# Mutating an antibody Fv against a spider RNase H domain protein

The starting design is an antibody Fv that sits mainly on a helical face of an RNase H type-1 domain-containing protein from the Araneidae, the orb-weaver spiders. The target sequence may represent a single domain of that protein. All structures and binding effects described here are computed, and none has been measured.

Target sequence: MLLHESDLNNVSVQFFDFFTFPPWDIPQFSFLNPFSGFDKSSTAPITFQQLFHHHRYQYSSFVPIFTDGSKSDGHVGCGVVFPSDTLSYRLYTCCSVFTAELVAIFYALQEILPSNQRNFIIYTDSMSALETLSHYDNRIHPVALEILSVLQFLRNKGFNIIFCWVPSHVGISGNETADIIARFASNFSQEHFLTAILKSF

Starting design: VH: EVQLLESGGGLVQPGGSLRLSCAASGFTFRTFEMNWVRQAPGKGLEWVSSIIPFTSKTYYADSLKGRFTISRDNSKNTLYLQMNSLRAEDTAVYYCAREYKESLGIWGQGTLVTVSS VL: QSVLTQPPSASGTPGQRVTISCTGTSSNFGASDEVSWYQQLPGTAPKLLIYGNNKRPSGVPNRFSGSKSGTSASLAISGLRSEDFADYYCGTRLPSVNVYVFGGGTRLEIK

Structure prediction before any mutation:
């Protein structure tokens, strides 16, 4: 259950119900890593930027969306960056950074749902989130389960959604922006405040 | 294996109410848009309502807005249609249907609603 | 009054080819809008025959085919069989208001 505030005095609550995919309808999930084989501690940031530029050229018909989650000093937030807009949400202080990473992906998908565009690529620096989505089992994180459900619906509608890992803090601007807005979600205008409560959290 | 089974139809007086149910099986219900379509005796198909998963968005035929409410319960794999203030022109067989790529690919067998004194 | 116009009836003899038309306007059935076709046998629920203008679901014979050009769509049935006696409906989604609309239906008689 995610809480968010739609105006000054309202709190929005998102419920994530538990369910199990049938054995014959388990979602397929994979992700790209164009940075495989490059060690962050021994590789200059410009090399990662060049790899990302080459990757973007190959996927130029896909709308890029960057996501990130953050937790510091009791503040939990997530950020979503689109080509012409950004979204940020403050989450309940009991949420982990891992939950925030997944919630960022969830909200990216919520913006995709009403879109007329069909080709999207979602970037995250959370390998843990991607690996969780890749390994469905009955104990999967509730937000990850909801993400897989939404992805299956989008595929049924004809959407092409690709996930791609990116290294953090190497100058990939969309990812840097997502990190910044996730970290300062609680410092945005007091008119907008999102709090998430997960039922199983 | 994919099945949709409507229930809850019957005879009701004008001004009355009924709730229709559609039990779904053989597919992952929560990942599909679901629809109600009706057919008056001897007439053609008329779309009634749809419910989109994940967004809480619901849509209704213009003439029915305000009297009918579509809902779903993913934990029970069930679609609902609450029909209030029923009129004689609401007499029809009501089908539930599963959407796929902007078409209605799977249909139930329907349940008859008769609105008559 | 249906947004999509179909002839009320059509007929053919076994083995022949018949076409059923479905016509709308540029505002409700334009070039980017897709048609679907439904078969309803007497006393049964409708069944999807064609989606995306010309695509057949699994289990639908290839003697059923569809096309759409501009605001006009057509369902073609070749090799007519007595079991093809049914009502046929075209349908489309109106994206501006996110609703489905159906044609008035065509009763196909096999003589």
């Amino acid at each position: 259950m995610l809480l968010h505030e739609s105006d000054l005095n309202n709190v929005s609550v998102q419920f994530f119900d538990f369910f199990t995919f049938p054995p014959w309808d388990i979602p397929q999930f994979s992700f790209l890593n164009p940075f495989s084989g490059f060690d962050k501690s021994s590789t200059a940031p410009i090399t990662f930027q060049q790899l990302f530029h080459h990757h973007r050229y190959q996927y130029s018909s896909f709308v890029p969306i960057f996501t990130d989650g953050s937790k510091s000093d009791g503040h939990v937030g997530c950020g979503v960056v689109f080509p012409s807009d950004t979204l940020s949400y403050r989450l309940y202080t009991c949420c982990s950074v891992f939950t925030a990473e997944l919630v960022a992906i969830f909200y990216a998908l919520q913006e995709i749902l009403p879109s007329n565009q069909r080709n999207f690529i979602i970037y995250t620096d959370s390998m843990s989130a991607l690996e969780t989505l890749s390994h469905y089992d009955n104990r999967i994180h509730p937000v990850a389960l909801e993400i897989l459900s939404v992805l299956q619906f989008l595929r049924n509608k004809g959407f092409n959604i690709i996930f791609c890992w990116v290294p953090s803090h190497v100058g990939i601007s969309g990812n840097e922006t997502a990190d910044i807005i996730a970290r300062f979600a609680s410092n945005f205008s007091q008119e907008h405040f999102l709090t998430a409560i997960l039922k199983s959290f | 294996e994919v099945q949709l089974l409507e229930s809850g139809g019957g005879l009701v007086q004008p001004g009355g109410s009924l709730r229709l149910s559609c039990a779904a099986s053989g597919f992952t219900f929560r990942t599909f848009e679901m629809n109600w379509v009706r057919q008056a005796p001897g007439k053609g198909l008329e779309w009634v309502s749809s419910i989109i998963p994940f967004t809480s968005k619901t849509y209704y035929a213009d003439s029915l807005k305000g009297r009918f409410t579509i809902s779903r319960d993913n934990s029970k794999n069930t679609l609902y249609l609450q029909m209030n203030s029923l009129r004689a022109e609401d007499t029809a067989v009501y089908y539930c249907a599963r959407e796929y790529k902007e078409s209605l690919g799977i249909w139930g067998q329907g349940t008859l609603v008769t609105v008559s004194s | 009054q249906s947004v999509l116009t179909q002839p009320p009836s059509a007929s053919g003899t076994p083995g022949q080819r018949v076409t059923i038309s479905c016509t709308g306007t540029s505002s409700n059935f334009g070039a980017s809008d897709e048609v679907s076709w439904y078969q309803q046998l007497p006393g049964t629920a409708p069944k999807l025959l064609i989606y995306g203008n010309n695509k057949r679901p699994s289990g639908v014979p290839n003697r059923f085919s569809g096309s759409k050009s501009g605001t006009s769509a057509s369902l073609a049935i070749s090799g007519l069989r007595s079991e093809d006696f049914a009502d046929y409906y075209c349908g489309t989604r109106l994206p501006s208001v996110n609703v489905y609309v159906f044609g008035g239906g065509t009763r196909l008689e096999i003589k």

Antibody residues carry the prefix H: for the heavy chain or L: for the light chain, and target residues have no prefix. Numbering is sequential along each chain and does not follow an antibody scheme.

The heavy chain forms nearly the whole interface. H:Thr31 in CDR-H1, with H:Pro53 and H:Phe54 in CDR-H2, gathers around Phe153 on the target helix. Farther along that helix, H:Phe32 and H:Tyr100 rest against Asn156, while Lys157 forms salt bridges with H:Glu33, H:Glu99 and H:Glu102. The positive charge of L:Arg93 also lies near this lysine. On a neighbouring target loop, H:Thr28 touches Phe21 and hydrogen-bonds to Asp25. H:Arg30 lies against Phe19 in that loop and pairs with Glu146 on the helix.

Each step mutates the incumbent, meaning the best design so far.

1. H:Thr31→Asp alters a CDR-H1 residue nestled against Ser149, Gln152 and Phe153. The mutation is predicted to be strongly deleterious, and the starting design remains the incumbent. The variant cannot be placed reliably on the target, so its contacts are unknown. Aspartate lacks the methyl group of threonine and carries a charge that is costly to remove from water, which probably suits this close-fitting site poorly.

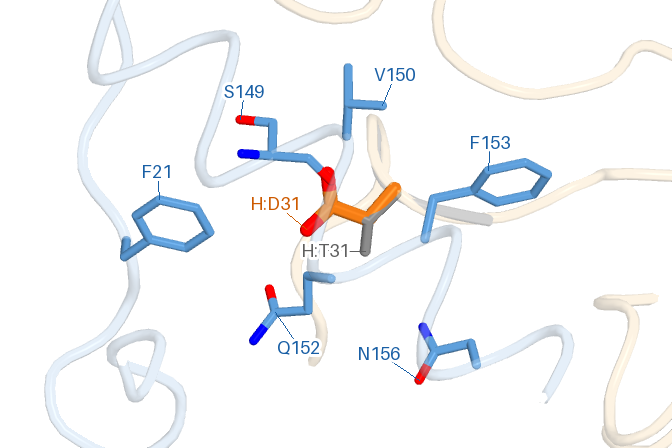
H:Thr31→Asp laid onto the earlier design's pose, with the old side chain in gray, the new one in orange and target residues, including Ser149, Gln152 and Phe153, in blue. Dashes in these pictures mark polar contacts in a single prediction; some don't hold up in repeat predictions, and the text doesn't count them.

2. H:Gly26→Ser/H:Phe27→Leu changes two CDR-H1 residues that only graze Trp24. Computed binding goes down sharply, and the pair is discarded. No dependable pose emerges, and such faint original contacts do not explain the loss. Glycine permits unusual backbone angles, and a phenylalanine here commonly supports CDR-H1 from beneath, so either mutation might disturb the shape of the loop.

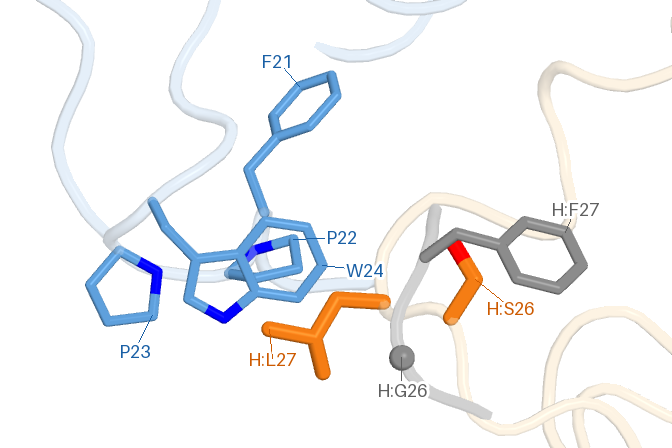
H:Gly26→Ser/H:Phe27→Leu superimposed on the earlier pose, beside Phe21, Pro22, Pro23 and Trp24.

3. H:Glu99→Leu/H:Tyr100→Val places aliphatic side chains in CDR-H3, where the glutamate forms a salt bridge with Lys157 and the tyrosine leans on Asn156. The variant is a poorer predicted binder and is not kept. Its position on the target is uncertain. Leucine cannot pair with a charge, and valine offers less surface than an aromatic ring, so either could account for the decline.

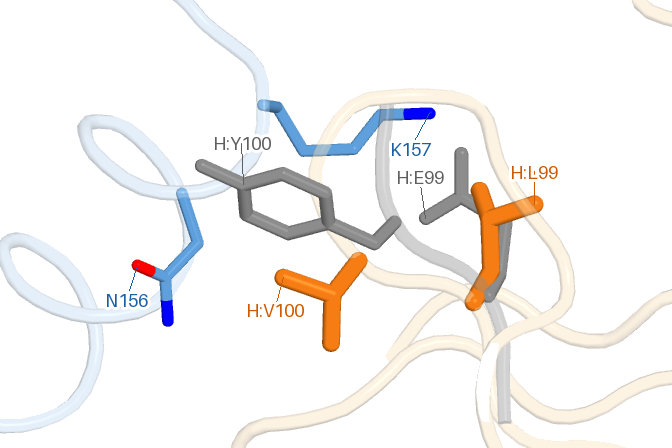
H:Glu99→Leu/H:Tyr100→Val with target residues Asn156 and Lys157.

4. H:Phe32→Glu/H:Thr55→Val replaces the CDR-H1 ring that lies against Asn156 and a CDR-H2 threonine at the fringe of Leu113. The predicted effect is strongly negative, leaving the incumbent unchanged. The model settles on no trustworthy arrangement. Trading a broad ring for a carboxylate plausibly removes packing at Asn156, although the loss of the threonine hydroxyl may also matter.

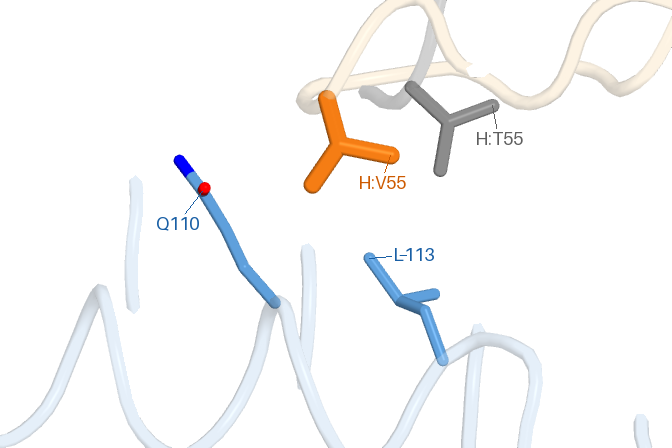
H:Thr55→Val shown with Gln110 and Leu113.

5. H:Gly26→Asn/H:Glu102→Gln changes the glycine that brushes Trp24 and a CDR-H3 glutamate paired with Lys157. This variant is expected to be a much weaker binder and is set aside. Its contacts cannot be assigned with confidence. Glutamine keeps the size of glutamate but gives up the charge needed for a salt bridge. Alternatively, the loop may need its glycine, which is also replaced in step 2.

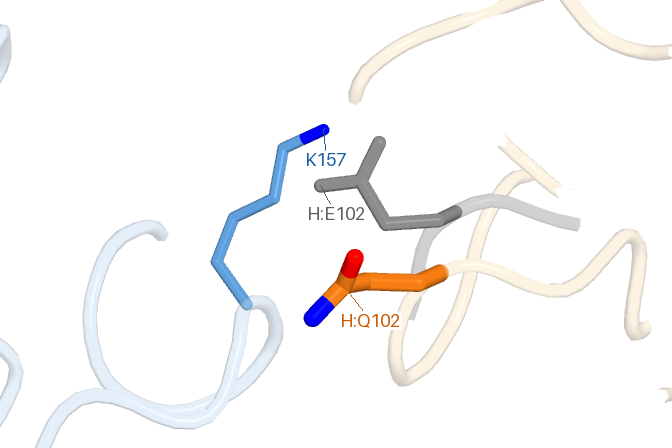
H:Glu102→Gln shown with Lys157.

6. H:Glu33→Tyr/H:Thr55→Tyr puts large rings in place of a CDR-H1 salt-bridge partner of Lys157 and the threonine bordering Leu113. Computed binding goes down steeply, so the starting design stands. With no reliable pose, the cause can only be inferred: Lys157 loses a neighbouring negative charge, and either tyrosine might crowd the interface.

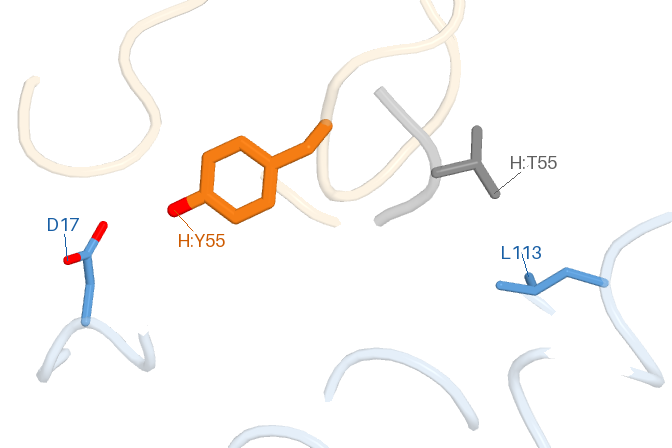
H:Thr55→Tyr laid onto the earlier pose, with Asp17 and Leu113.

7. H:Phe32→Tyr/H:Phe54→His exchanges two phenylalanines for more polar rings. The first contacts Asn156, and the second covers Glu146, Ser149, Val150 and Phe153. The pair is predicted to be strongly beneficial, and the variant becomes the incumbent. H:Tyr32 stays against Asn156. H:His54 gives up the Glu146 contact, retains the others and adds a hydrogen bond to Ser149. Nearby, H:Thr31 now hydrogen-bonds to Asn156 through both backbone and side chain, and H:Thr28 reaches Pro22. The gain probably comes from adding polar bonds while preserving ring packing, but neither mutation can be credited separately.

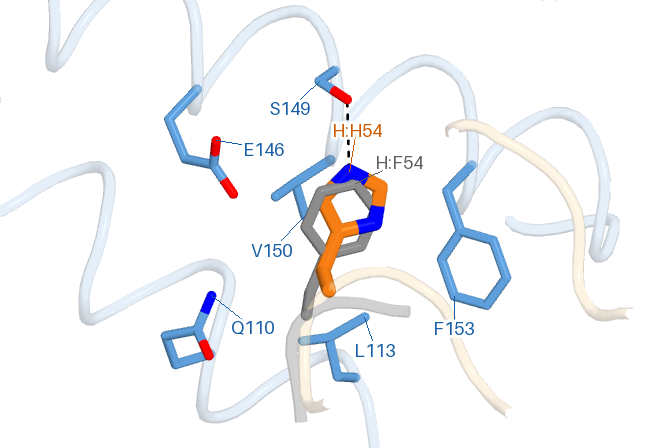
H:Phe54→His among target residues including Glu146, Ser149, Val150 and Phe153.

8. H:Thr31→Asn/H:Thr55→Asp replaces two threonines. In the new incumbent, H:Thr31 touches Ser149, Gln152 and Phe153 and bonds to Asn156, while H:Thr55 rests on Leu113. The result is a far poorer predicted binder, and neither mutation is retained. No convincing complex is obtained. Asparagine may fail to reproduce the compact, branched shape of threonine, as aspartate may in step 1. A carboxylate beside the nonpolar Leu113 could add a penalty of its own.

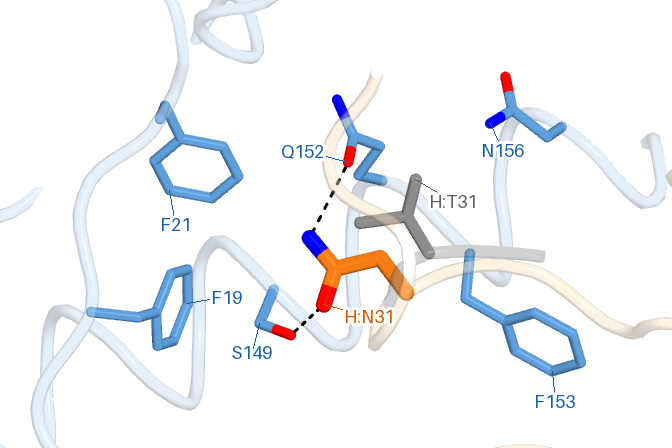
H:Thr31→Asn with Ser149, Gln152, Phe153 and Asn156 among the target residues drawn.

9. H:Ile52→Tyr enlarges a CDR-H2 side chain that contacts Phe153. Computed binding goes up, and the mutation joins H:Tyr32 and H:His54 in the incumbent. The tyrosine keeps the Phe153 contact and extends to Lys157, a helical turn away. Its longer, flat side chain probably covers more of this face, since an aromatic ring can lie against both a phenyl group and the hydrocarbon stem of a lysine.

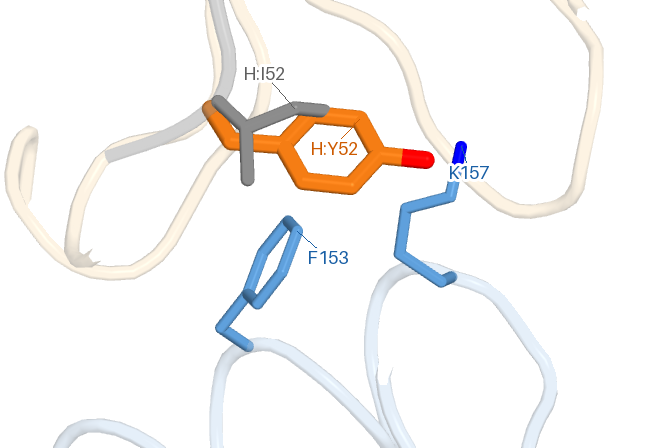
H:Ile52→Tyr beside Phe153 and Lys157.

10. L:Pro95→Arg alters a CDR-L3 residue in marginal contact with Asn116. The mutation is predicted to be roughly neutral and is not adopted. The new arginine lies near Arg118, bringing positive charges together. Long, flexible side chains at the edge of an interface can remain hydrated, which may explain why there is no clear cost.

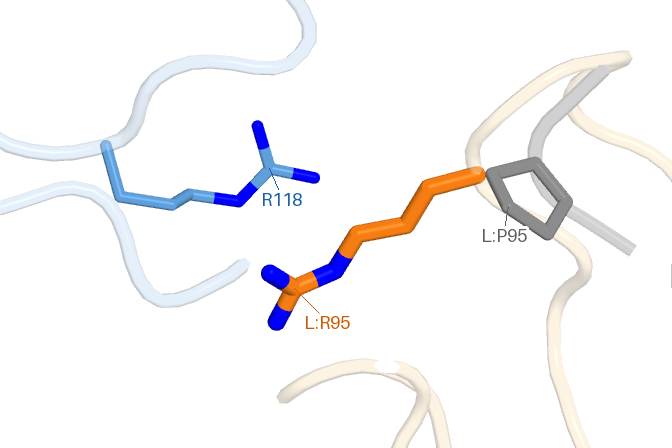
L:Pro95→Arg shown with Arg118.

11. H:Thr31→Asp/L:Pro95→Arg combines the mutations of steps 1 and 10. Here the threonine lies against Gln152 and hydrogen-bonds to Asn156, and the proline skims Asn116. The predicted effect is large and negative, so the design from step 9 remains the incumbent. The variant has no well-defined pose. Because the arginine alone makes little difference, the aspartate is the likely cause, again suggesting a poor fit in the space that threonine occupies.

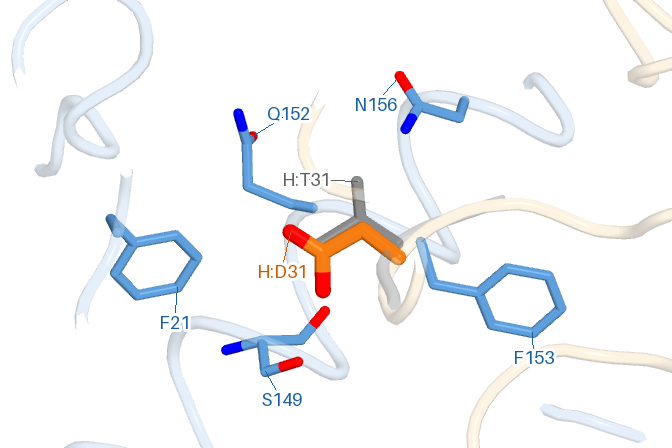
H:Thr31→Asp overlaid on the earlier pose, with Phe21, Ser149, Gln152, Phe153 and Asn156.

12. L:Arg93→Asn/L:Pro95→Arg removes a CDR-L3 arginine that now lies near Arg118 and introduces another in place of the proline bordering Asn116. The variant is expected to be a stronger binder, and both mutations are carried forward. L:Asn93 makes only glancing contact with Arg118 and Lys157, while L:Arg95 lies against Asn116 and, despite their shared charge, Arg118. In the heavy chain, H:Glu33 gains contact with Phe153, H:Tyr52 with Leu113 and H:Lys57 with Pro114, although H:Thr28 leaves Phe21. Comparison with step 10 points to L:Arg93→Asn as the deciding change, at least when L:Arg95 is present. Removing its charge may relieve repulsion and let the Fv settle closer to this part of the target.

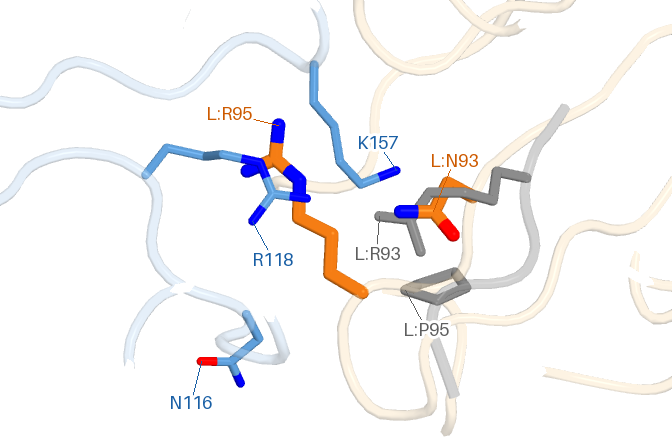
L:Arg93→Asn/L:Pro95→Arg with Asn116, Arg118 and Lys157.

13. H:Thr31→Leu/L:Ser96→Tyr enlarges the threonine that touches Gln152 and bonds to Asn156, along with a CDR-L3 serine that just reaches Asn116. Together they are predicted to be strongly deleterious, and the incumbent is retained. L:Tyr96 rests on Asn116. H:Leu31 contacts Phe19 and Phe21 instead of the helix, and its position loses the hydrogen bonds to Asn156. H:Tyr32 also leaves Asn156, H:His54 leaves Phe153, and the bond from H:Thr28 to Asp25 disappears. H:Arg30 and H:His54 gain polar links to Glu146, and H:Glu102 meets Lys157, evidently without compensating. The pattern suggests that leucine fits the threonine site poorly and shifts the heavy chain, though the tyrosine may contribute.

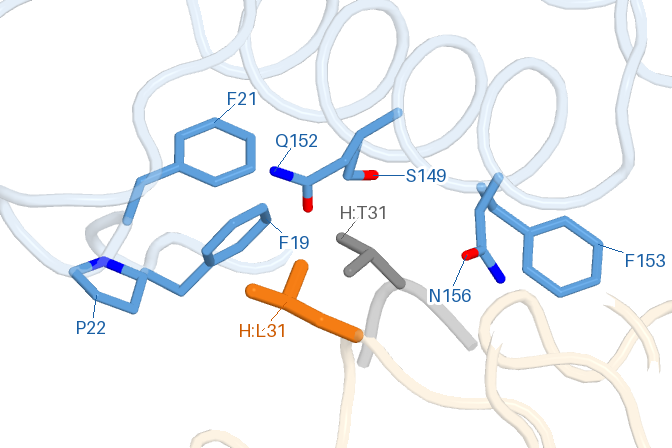
H:Thr31→Leu among target residues including Phe19, Phe21, Gln152 and Asn156.

14. H:Glu99→Asp shortens a CDR-H3 side chain that forms a salt bridge with Lys157. Computed binding is essentially unchanged, and the incumbent keeps its glutamate. Aspartate preserves the salt bridge and lies against the lysine. H:Glu102 also gains contact with Lys157, whereas H:Tyr52 loses it. Taken with step 3, this suggests that negative charge matters more here than exact length.

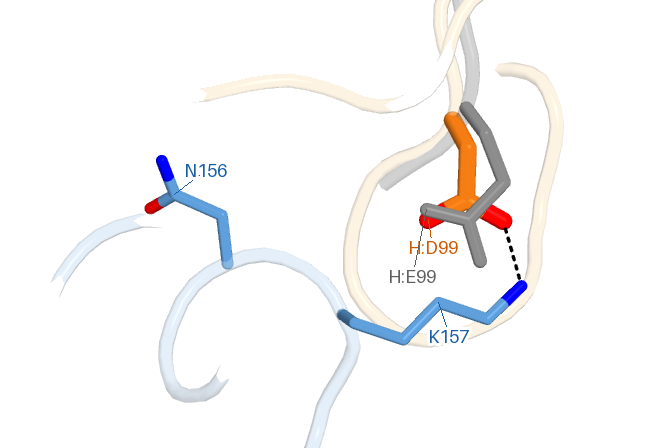
H:Glu99→Asp beside Asn156 and Lys157.

The best design overall is the one from step 12, a far better predicted binder than the start, with a confidently modelled interface. It carries H:Phe32→Tyr/H:Ile52→Tyr/H:Phe54→His/L:Arg93→Asn/L:Pro95→Arg.

Final design: VH: EVQLLESGGGLVQPGGSLRLSCAASGFTFRTYEMNWVRQAPGKGLEWVSSIYPHTSKTYYADSLKGRFTISRDNSKNTLYLQMNSLRAEDTAVYYCAREYKESLGIWGQGTLVTVSS VL: QSVLTQPPSASGTPGQRVTISCTGTSSNFGASDEVSWYQQLPGTAPKLLIYGNNKRPSGVPNRFSGSKSGTSASLAISGLRSEDFADYYCGTNLRSVNVYVFGGGTRLEIK

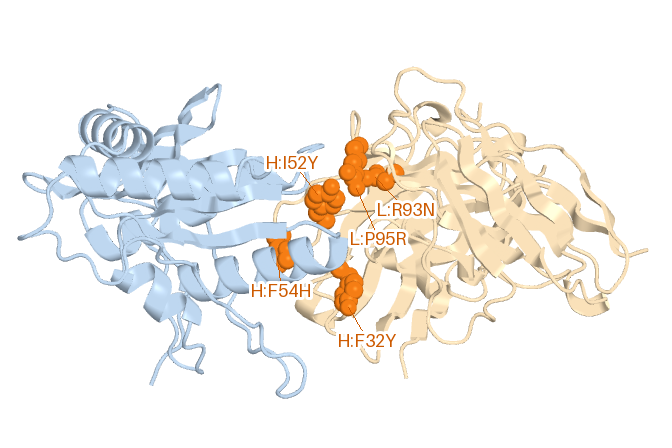
The whole final complex, with the target in pale blue, the binder in pale orange and side chains that differ from the start as orange spheres.

## What the target wants from a binder

The predictions favor a binder centred on the helix from Ser149 to Lys157. They prefer threonine at H:31, small enough to fit beside Gln152 and able to hydrogen-bond to Asn156. Around it they favor rings with polar groups: H:Tyr52 across Leu113, Phe153 and Lys157, and the jointly introduced H:Tyr32 on Asn156 and H:His54 on Ser149, Val150 and Phe153.

Near Lys157 and Arg118, the predictions favor keeping acidic partners. In the final model H:Glu33 and H:Glu99 pair with Lys157, and H:Glu102 pairs with Arg118. Aspartate serves about equally well at H:99. Neutral asparagine is preferred to arginine at L:93 when L:95 is arginine, a residue that is merely tolerated by itself.

The clearest change to avoid is aspartate at H:31, and variants with asparagine or leucine there also fare badly. On the less direct evidence of paired mutations, the predictions also discourage removing the interface acids, giving up the rings at H:32 and H:100, or replacing H:Gly26, H:Phe27 or H:Thr55.